The target is dynein light chain.

Target sequence: MCDQKAVIKNVNMLEEMQQDSMECATQALEKYNIEKDIVAHIKEEFDKYNPTWHCIVGKNFGSYVTHETEHFIYFYLDQVAILLFKSG

Starting binder sequence: GPPPADPAAGWKASSAVDRETYERVMRLSPEERERLRRRFEARVSSLPVRAELSIDENGVVIAFSPLDPNATAQEMARLARRLHETLERLLAEQ

Co-folded model of the target and the binder:
């Protein structure tokens, strides 16, 4: 069970993939301190799972108003915003 | 340029390139990487985003901030896609 609390802001993704996304991000934040390593790790793990993904990491993103695309999750883990979505 | 960057104009985001793109960038000479960085900034200067390539031993990311402070996460995804496509085109030219 993950001790860090993820706050989902918006999602269009199967629950199993949602859990995998948040767990992957939790592990990346525990292992790495640099945004480059964090964002690269998450993208590489999901590209193995089902290519191809974009991962965006940052702070204080605006709210997500609407989305219609499948395979999308936007969540916060601590103060880090993570946006993971299929590129194609 | 000499005008100060305005960090309050928006928030910063990072989006990683895939491993093949990382390896291709790192195979470039230091001069070629600097030229790529400058061409990228010039090519994206007309987009509604402030963006640059951040290149070092730890990775290659596109660092960007939307000019619109109210940009949504959906707009961030669209910007990231366009920025990645631009980088791929520049690498194919080089």
């Amino acid at each position: 069970m993950c001790d860090q609390k993820a706050v989902i802001k918006n999602v269009n993704m199967l629950e199993e993939m949602q859990q995998d996304s948040m767990e992957c991000a939790t592990q990346a934040l525990e292992k790495y301190n640099i945004e480059k390593d964090i964002v690269a790790h998450i993208k590489e793990e999901f590209d193995k799972y089902n290519p191809t993904w974009h991962c965006i990491v940052g702070k204080n993103f605006g709210s997500y108003v609407t989305h219609e695309t499948e395979h999308f999750i936007y969540f916060y883990l601590d103060q880090v915003a993570i946006l993971l979505f299929k590129s194609g | 340029g000499p005008p100060p960057a305005d960090p309050a104009a928006g928030w910063k985001a990072s989006s990683a390139v895939d491993r093949e793109t990382y390896e291709r960038v790192m195979r470039l000479s230091p001069e070629e990487r600097e030229r790529l960085r400058r061409r990228f900034e010039a090519r994206v200067s007309s987009l509604p985003v402030r963006a640059e390539l951040s290149i070092d031993e730890n990775g290659v990311v596109i660092a960007f901030s939307p000019l619109d402070p109210n940009a949504t996460a959906q707009e961030m995804a669209r910007l990231a896609r366009r920025l990645h496509e631009t980088l791929e085109r520049l690498l194919a030219e080089q």

All structures here are computer models, and the effects on binding are estimates that no experiment has tested.

## Step 1: A13S

If A13S is introduced, the predicted verdict for binding is severe impairment. Ala13, in the binder's first strand, packs against target Phe61, while the serine variant cannot be docked reliably. A hydroxyl is probably costly in this nonpolar spot.

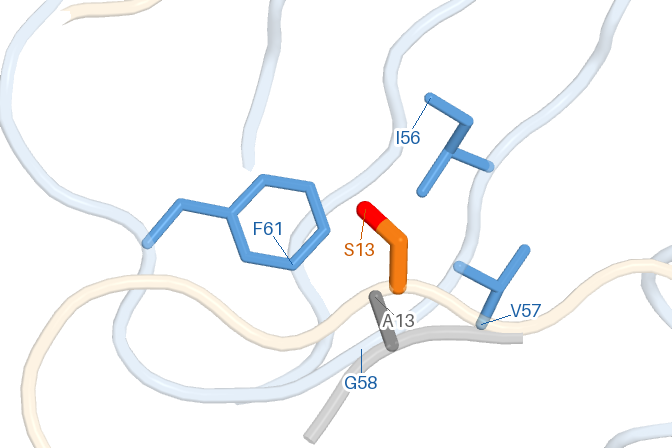
A13S overlaid on the earlier pose near target Ile56, Val57, Gly58 and Phe61, with the old side chain gray, the new one orange and target residues blue. The close-ups each come from a single predicted structure, whose polar contacts are dashed; the discussion ignores those that don't recur across predictions.

## Step 2: K12R

Predicted binding by the K12R variant resembles that of the baseline, so Lys12 stays. This first-strand lysine only grazes target Gly58 and Lys59, and arginine adds faint contact with Glu35 and Val57. Both are flexible and positive, which may make them interchangeable.

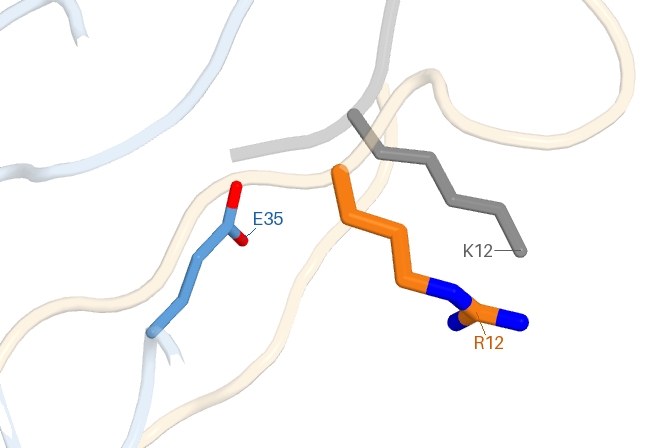
K12R beside target Glu35.

## Step 3: A16R

With A16R, the binder is expected to hold the target far less firmly. Ala16, on the first strand, rests against the target helix at Val39 and Ala40. Arginine yields no dependable model of the complex, probably because it overfills a space suited to a methyl group.

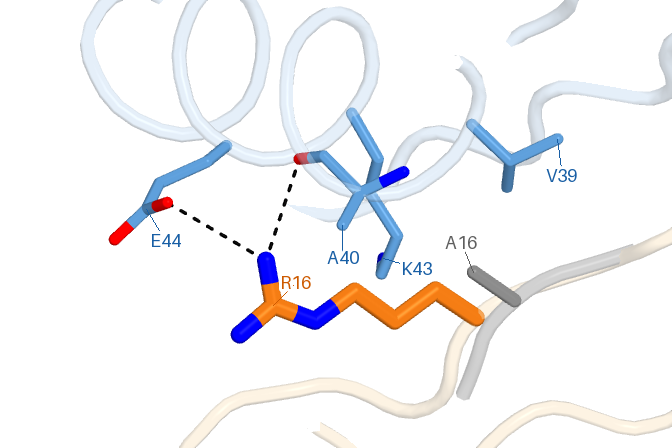
A16R with target Val39, Ala40, Lys43 and Glu44.

## Step 4: I55T

The I55T variant roughly keeps its predicted affinity and is not adopted. Ile55, in the binder's second strand, merely brushes target Lys36, and threonine makes no lasting contact. There seems to be little here to lose.

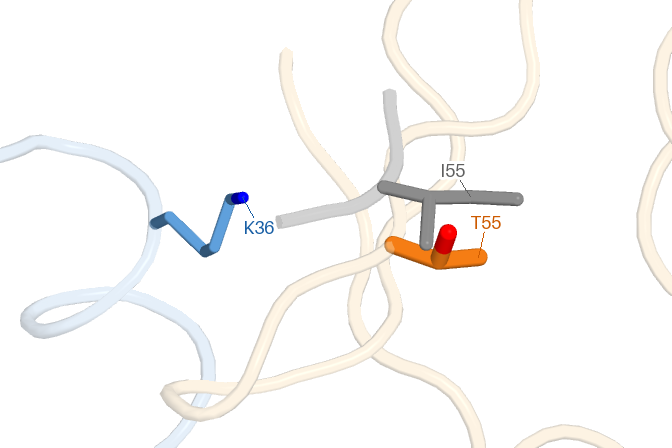
I55T near target Lys36.

## Step 5: S15I

If the binder undergoes S15I, its complex is predicted to form much less readily. Ser15, on the first strand, hydrogen-bonds to the backbone of target Cys55. Isoleucine has no hydroxyl and adds bulk, and either change could explain why no convincing bound arrangement emerges.

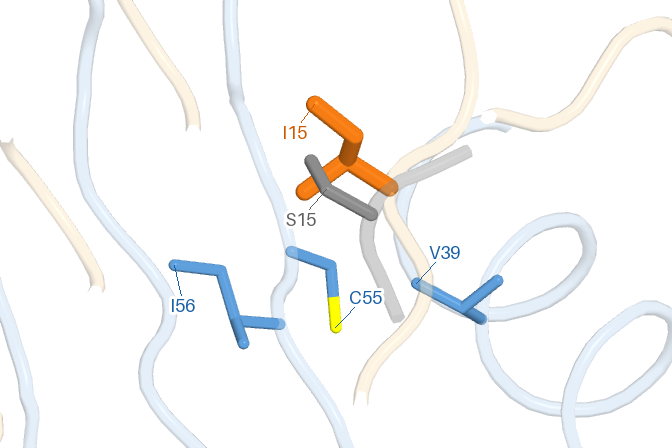
S15I with target Val39, Cys55 and Ile56.

## Step 6: S15V

If S15V is introduced, the computed verdict is again severe impairment. Valine is smaller than isoleucine, but it too cannot replace serine's bond to target Cys55, and docking remains uncertain. Both residues are branched and nonpolar, so lost bonding and crowding cannot be separated.

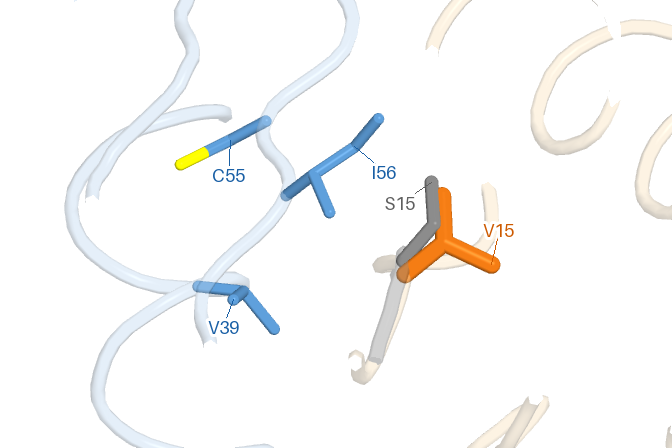
S15V with target Val39, Cys55 and Ile56.

## Step 7: S54A

Predicted binding by the S54A variant far surpasses that of the baseline, and it becomes the new baseline. Ser54, on the binder's second strand, hydrogen-bonds to target Lys36, which alanine hardly reaches. Meanwhile the binder's N-terminal loop engages: Asp6 packs on target Ile34 and bonds to the Glu35 backbone, and Pro7 lies against Lys36. Releasing the lysine may allow this rearrangement, so a hydrogen bond is not automatically worth keeping.

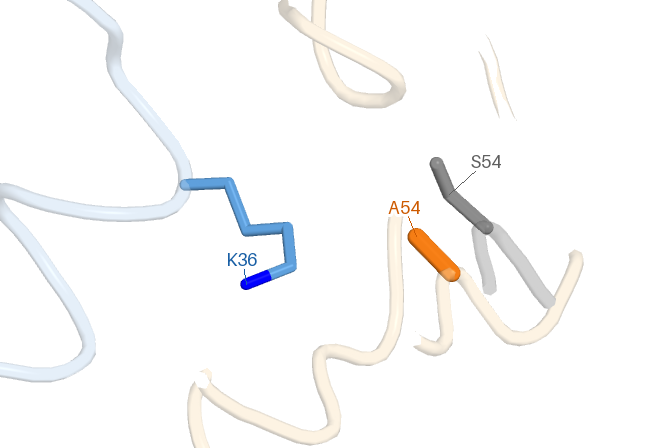
S54A beside target Lys36.

## Step 8: Q74E

With Q74E, the binder is expected to hold the target much less firmly. Gln74, in the binder's third helix, hydrogen-bonds to target Glu68. Glutamate packs on target His67 instead, and the loop contacts of binder Asp6 and Pro7 disappear. Replacing an amide donor with a negative charge plausibly repels Glu68.

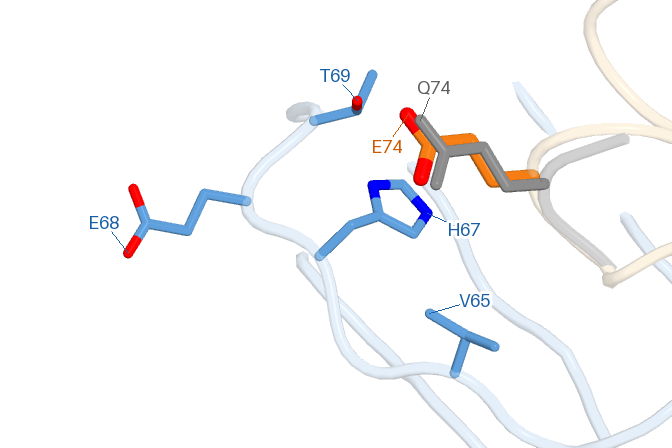
Q74E with target Val65, His67, Glu68 and Thr69.

## Step 9: F64L

The F64L variant loses much of its predicted affinity. Phe64, on the binder's third strand, packs against target Ile56, and leucine appears too short to maintain that hydrophobic contact. Binder Ala73 picks up target Leu83, but Asp6 and Pro7 let go.

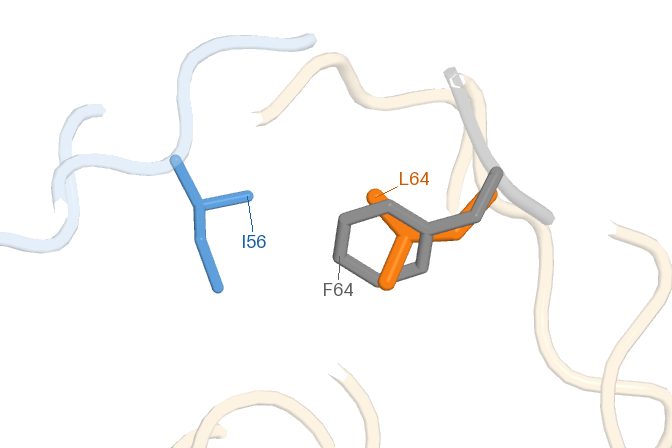
F64L near target Ile56.

## Step 10: K12W

If the binder undergoes K12W, its complex is predicted to form far less readily. In the present baseline, Lys12 pairs backbone to backbone with target Lys59, bonds to the Asn60 backbone and packs on Phe61. Tryptophan keeps only glancing contacts, and binder Asp6 and Pro7 disengage. Unlike the arginine tolerated earlier, a rigid, uncharged ring may fit poorly against this target loop.

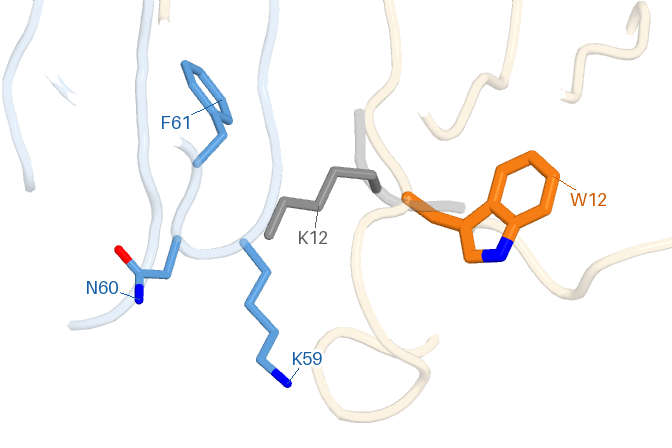
K12W with target Lys59, Asn60 and Phe61.

## Step 11: Q74N

If Q74N is introduced, the computed verdict is impairment. Asparagine packs on and hydrogen-bonds to target His67, replacing glutamine's bond to Glu68, while binder Asp6 and Pro7 lose their contacts. The penalty is milder than with glutamate, suggesting that both a neutral amide and sufficient reach matter.

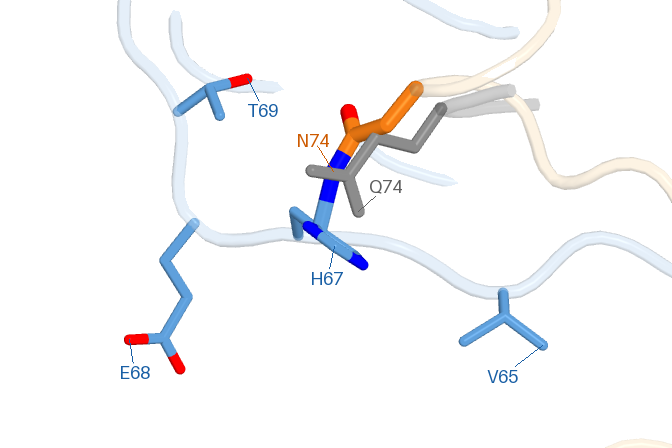
Q74N with target Val65, His67, Glu68 and Thr69.

## Step 12: S14R

Predicted binding by the S14R variant trails that of the baseline. Ser14, on the first strand, packs on and hydrogen-bonds to target Glu35, and its backbone pairs with Val57. Arginine retains the packing and pairing and forms a salt bridge with Glu35, but binder Asp6 and Pro7 detach. The local contacts do not explain the decline, though exposed salt bridges often contribute little.

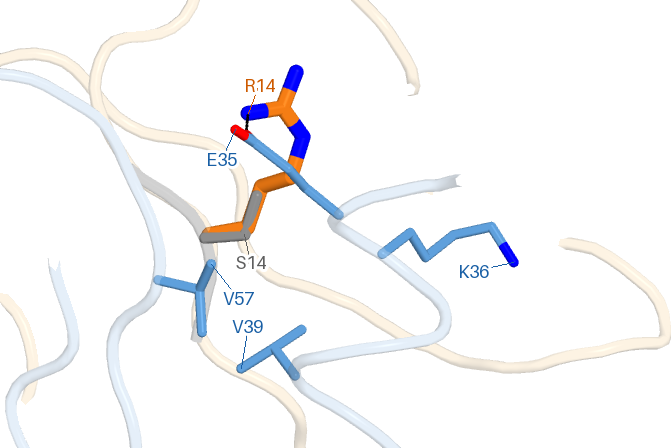
S14R with target Glu35, Lys36, Val39 and Val57.

## Step 13: R19E

With R19E, the binder is expected to hold the target less firmly. Arg19, in the binder's first helix, forms a salt bridge with target Glu44. Glutamate has no stable partner, and binder Val61 slips off target Val39. The charge reversal probably turns attraction into repulsion.

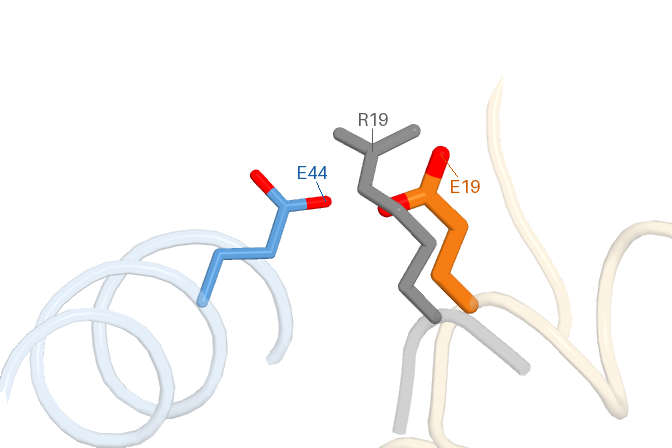
R19E near target Glu44.

## Step 14: D6N

The D6N variant suffers a large loss of predicted affinity. Asparagine keeps neither of Asp6's contacts, with target Ile34 and the Glu35 backbone. Binder Pro7 also leaves target Lys36, Ala8 leaves Glu35, and Ser14 loses its hydrogen bond to Glu35. Since the two side chains are similar in size, the negative charge may help position this loop.

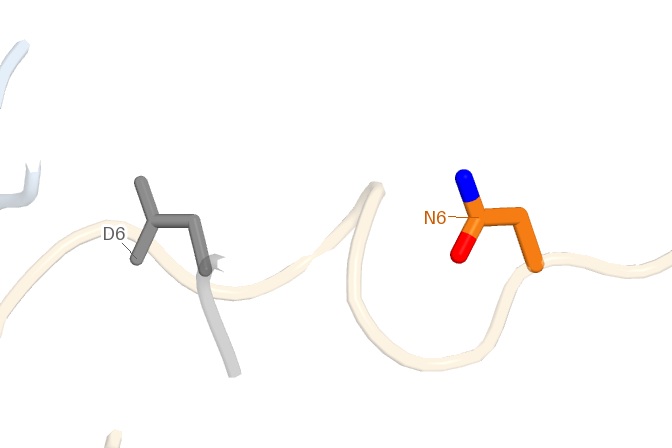
D6N with the old binder overlaid on the new pose, and no target residue near enough to draw.

## Step 15: H84S

If the binder undergoes H84S, its complex is predicted to form less readily. His84, in the third helix, packs against target His54, which serine seems too small to reach. Binder Ala16 gains a backbone bond to target Cys55 and Gln74 meets Val65, but Ser15's bond to Cys55 and the Asp6 contacts are lost.

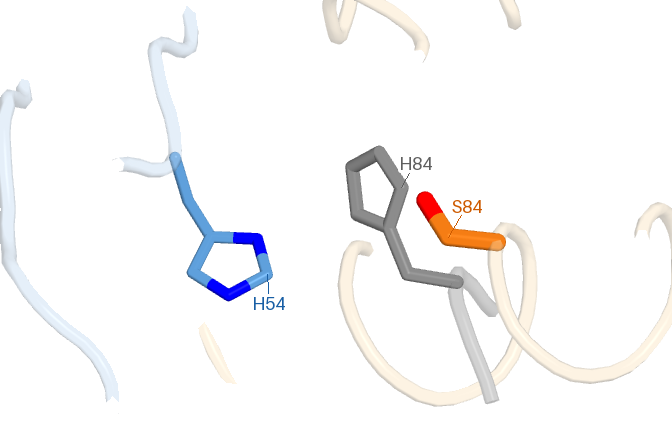
H84S near target His54.

## Step 16: V61I

If V61I is introduced, the computed verdict is severe impairment. Val61, on the binder's third strand, packs on target Lys36 and Val39, whereas isoleucine retains only Lys36. Binder Trp11 gains contact with target Asn60 and Phe61 as Asp6 and Pro7 withdraw. The extra carbon may disturb a close fit against the target helix.

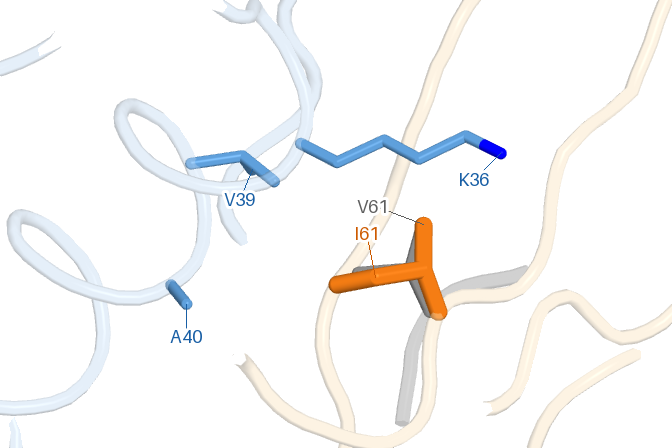
V61I with target Lys36, Val39 and Ala40.

## Step 17: A13F

Predicted binding by the A13F variant falls far behind that of the baseline. Here Ala13 lightly touches target Glu35, Ile56, Val57, Gly58 and Phe61, and phenylalanine leaves no credible docked structure. Together with the serine result, this suggests a space that accepts neither polarity nor bulk.

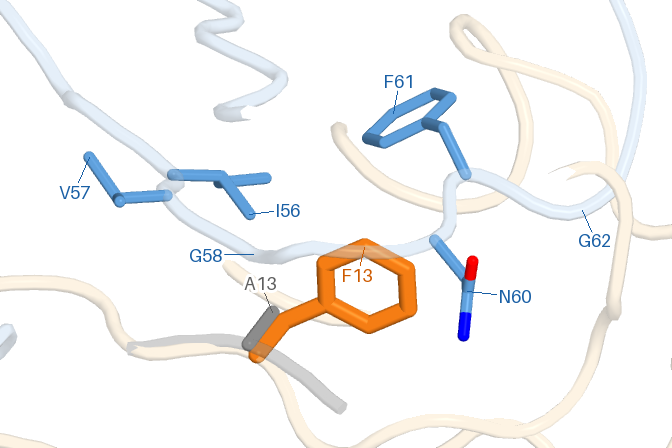
A13F with target Ile56, Val57, Gly58, Asn60, Phe61 and Gly62.

## Step 18: A16S

With A16S, the binder is expected to hold the target much less firmly. Ala16 now packs on target Val39, Ala40 and Lys43. Serine loses Lys43, and binder Val61 loses target Val39. Burying a hydroxyl here is probably unfavorable, so, given the arginine result, the position appears to need something both small and nonpolar.

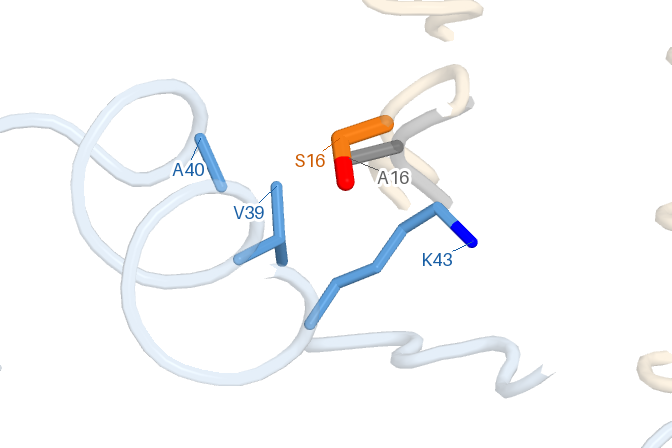
A16S with target Val39, Ala40 and Lys43.

## Step 19: S14Y

The S14Y variant gains predicted affinity and becomes the baseline. Tyrosine gives up serine's hydrogen bond to target Glu35 but preserves the backbone pairing with Val57, and it packs across Glu35, Lys36 and Val39. Its ring probably covers nonpolar surface that serine and arginine leave unused. Binder Asp6 and Pro7 lose their contacts here too, so that loss alone need not mean a poorer design.

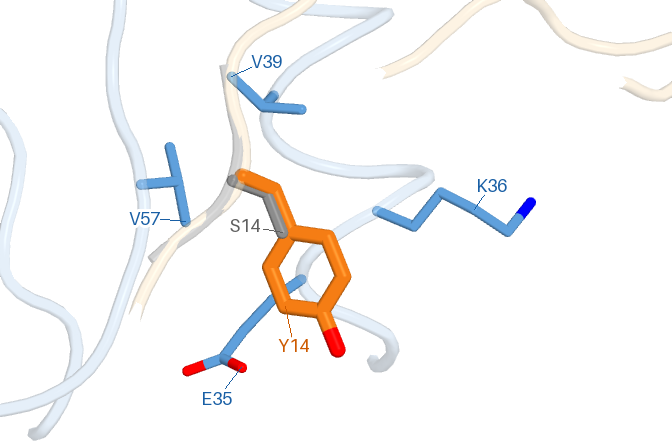
S14Y with target Glu35, Lys36, Val39 and Val57.

## The resulting design

The best design overall is S54A/S14Y, with a confidently modeled interface and predicted binding far better than that of the starting binder.

Final binder sequence: GPPPADPAAGWKAYSAVDRETYERVMRLSPEERERLRRRFEARVSSLPVRAELAIDENGVVIAFSPLDPNATAQEMARLARRLHETLERLLAEQ

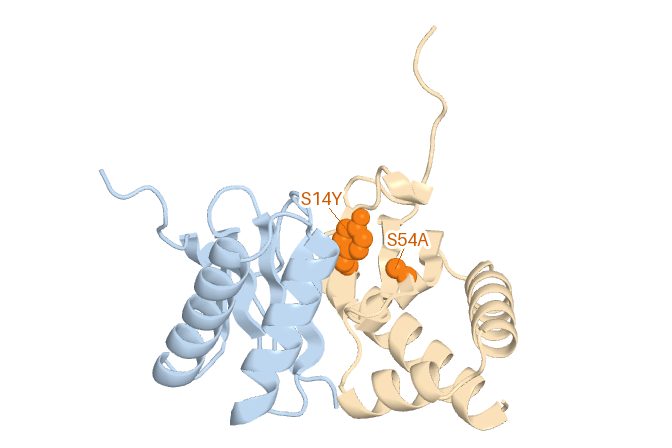
The whole final complex, with the target pale blue, the binder pale orange and the side chains changed by S54A/S14Y as orange spheres.

## What the target wants

The predictions favor a binder strand that pairs with the target's backbone at Val57 and Lys59. Along that strand, they favor lysine at binder position 12 (arginine is tolerated in the starting design), alanine at 13 and 16, and serine at 15 to bond with target Cys55. Position 14 benefits from an aromatic ring lying across target Glu35, Lys36 and Val39.

Around the strand, the models prefer alanine to serine at binder position 54, and snug packing of binder Val61 on target Lys36 and Val39, Phe64 on target Ile56, and His84 on target His54. They also favor binder Arg19 opposite target Glu44 and Gln74 beside target Glu68. Binder Asp6 is preferred to asparagine before Tyr14 is added, although its contacts are absent from the final model.

The changes to avoid, by these predictions, are bulk or a hydroxyl at binder positions 13 and 16, branched hydrophobic residues at 15, tryptophan at 12, arginine at 14 and isoleucine at 61. Shorter side chains at 64, 74 and 84 are also disfavored, as is negative charge facing target Glu44 or Glu68.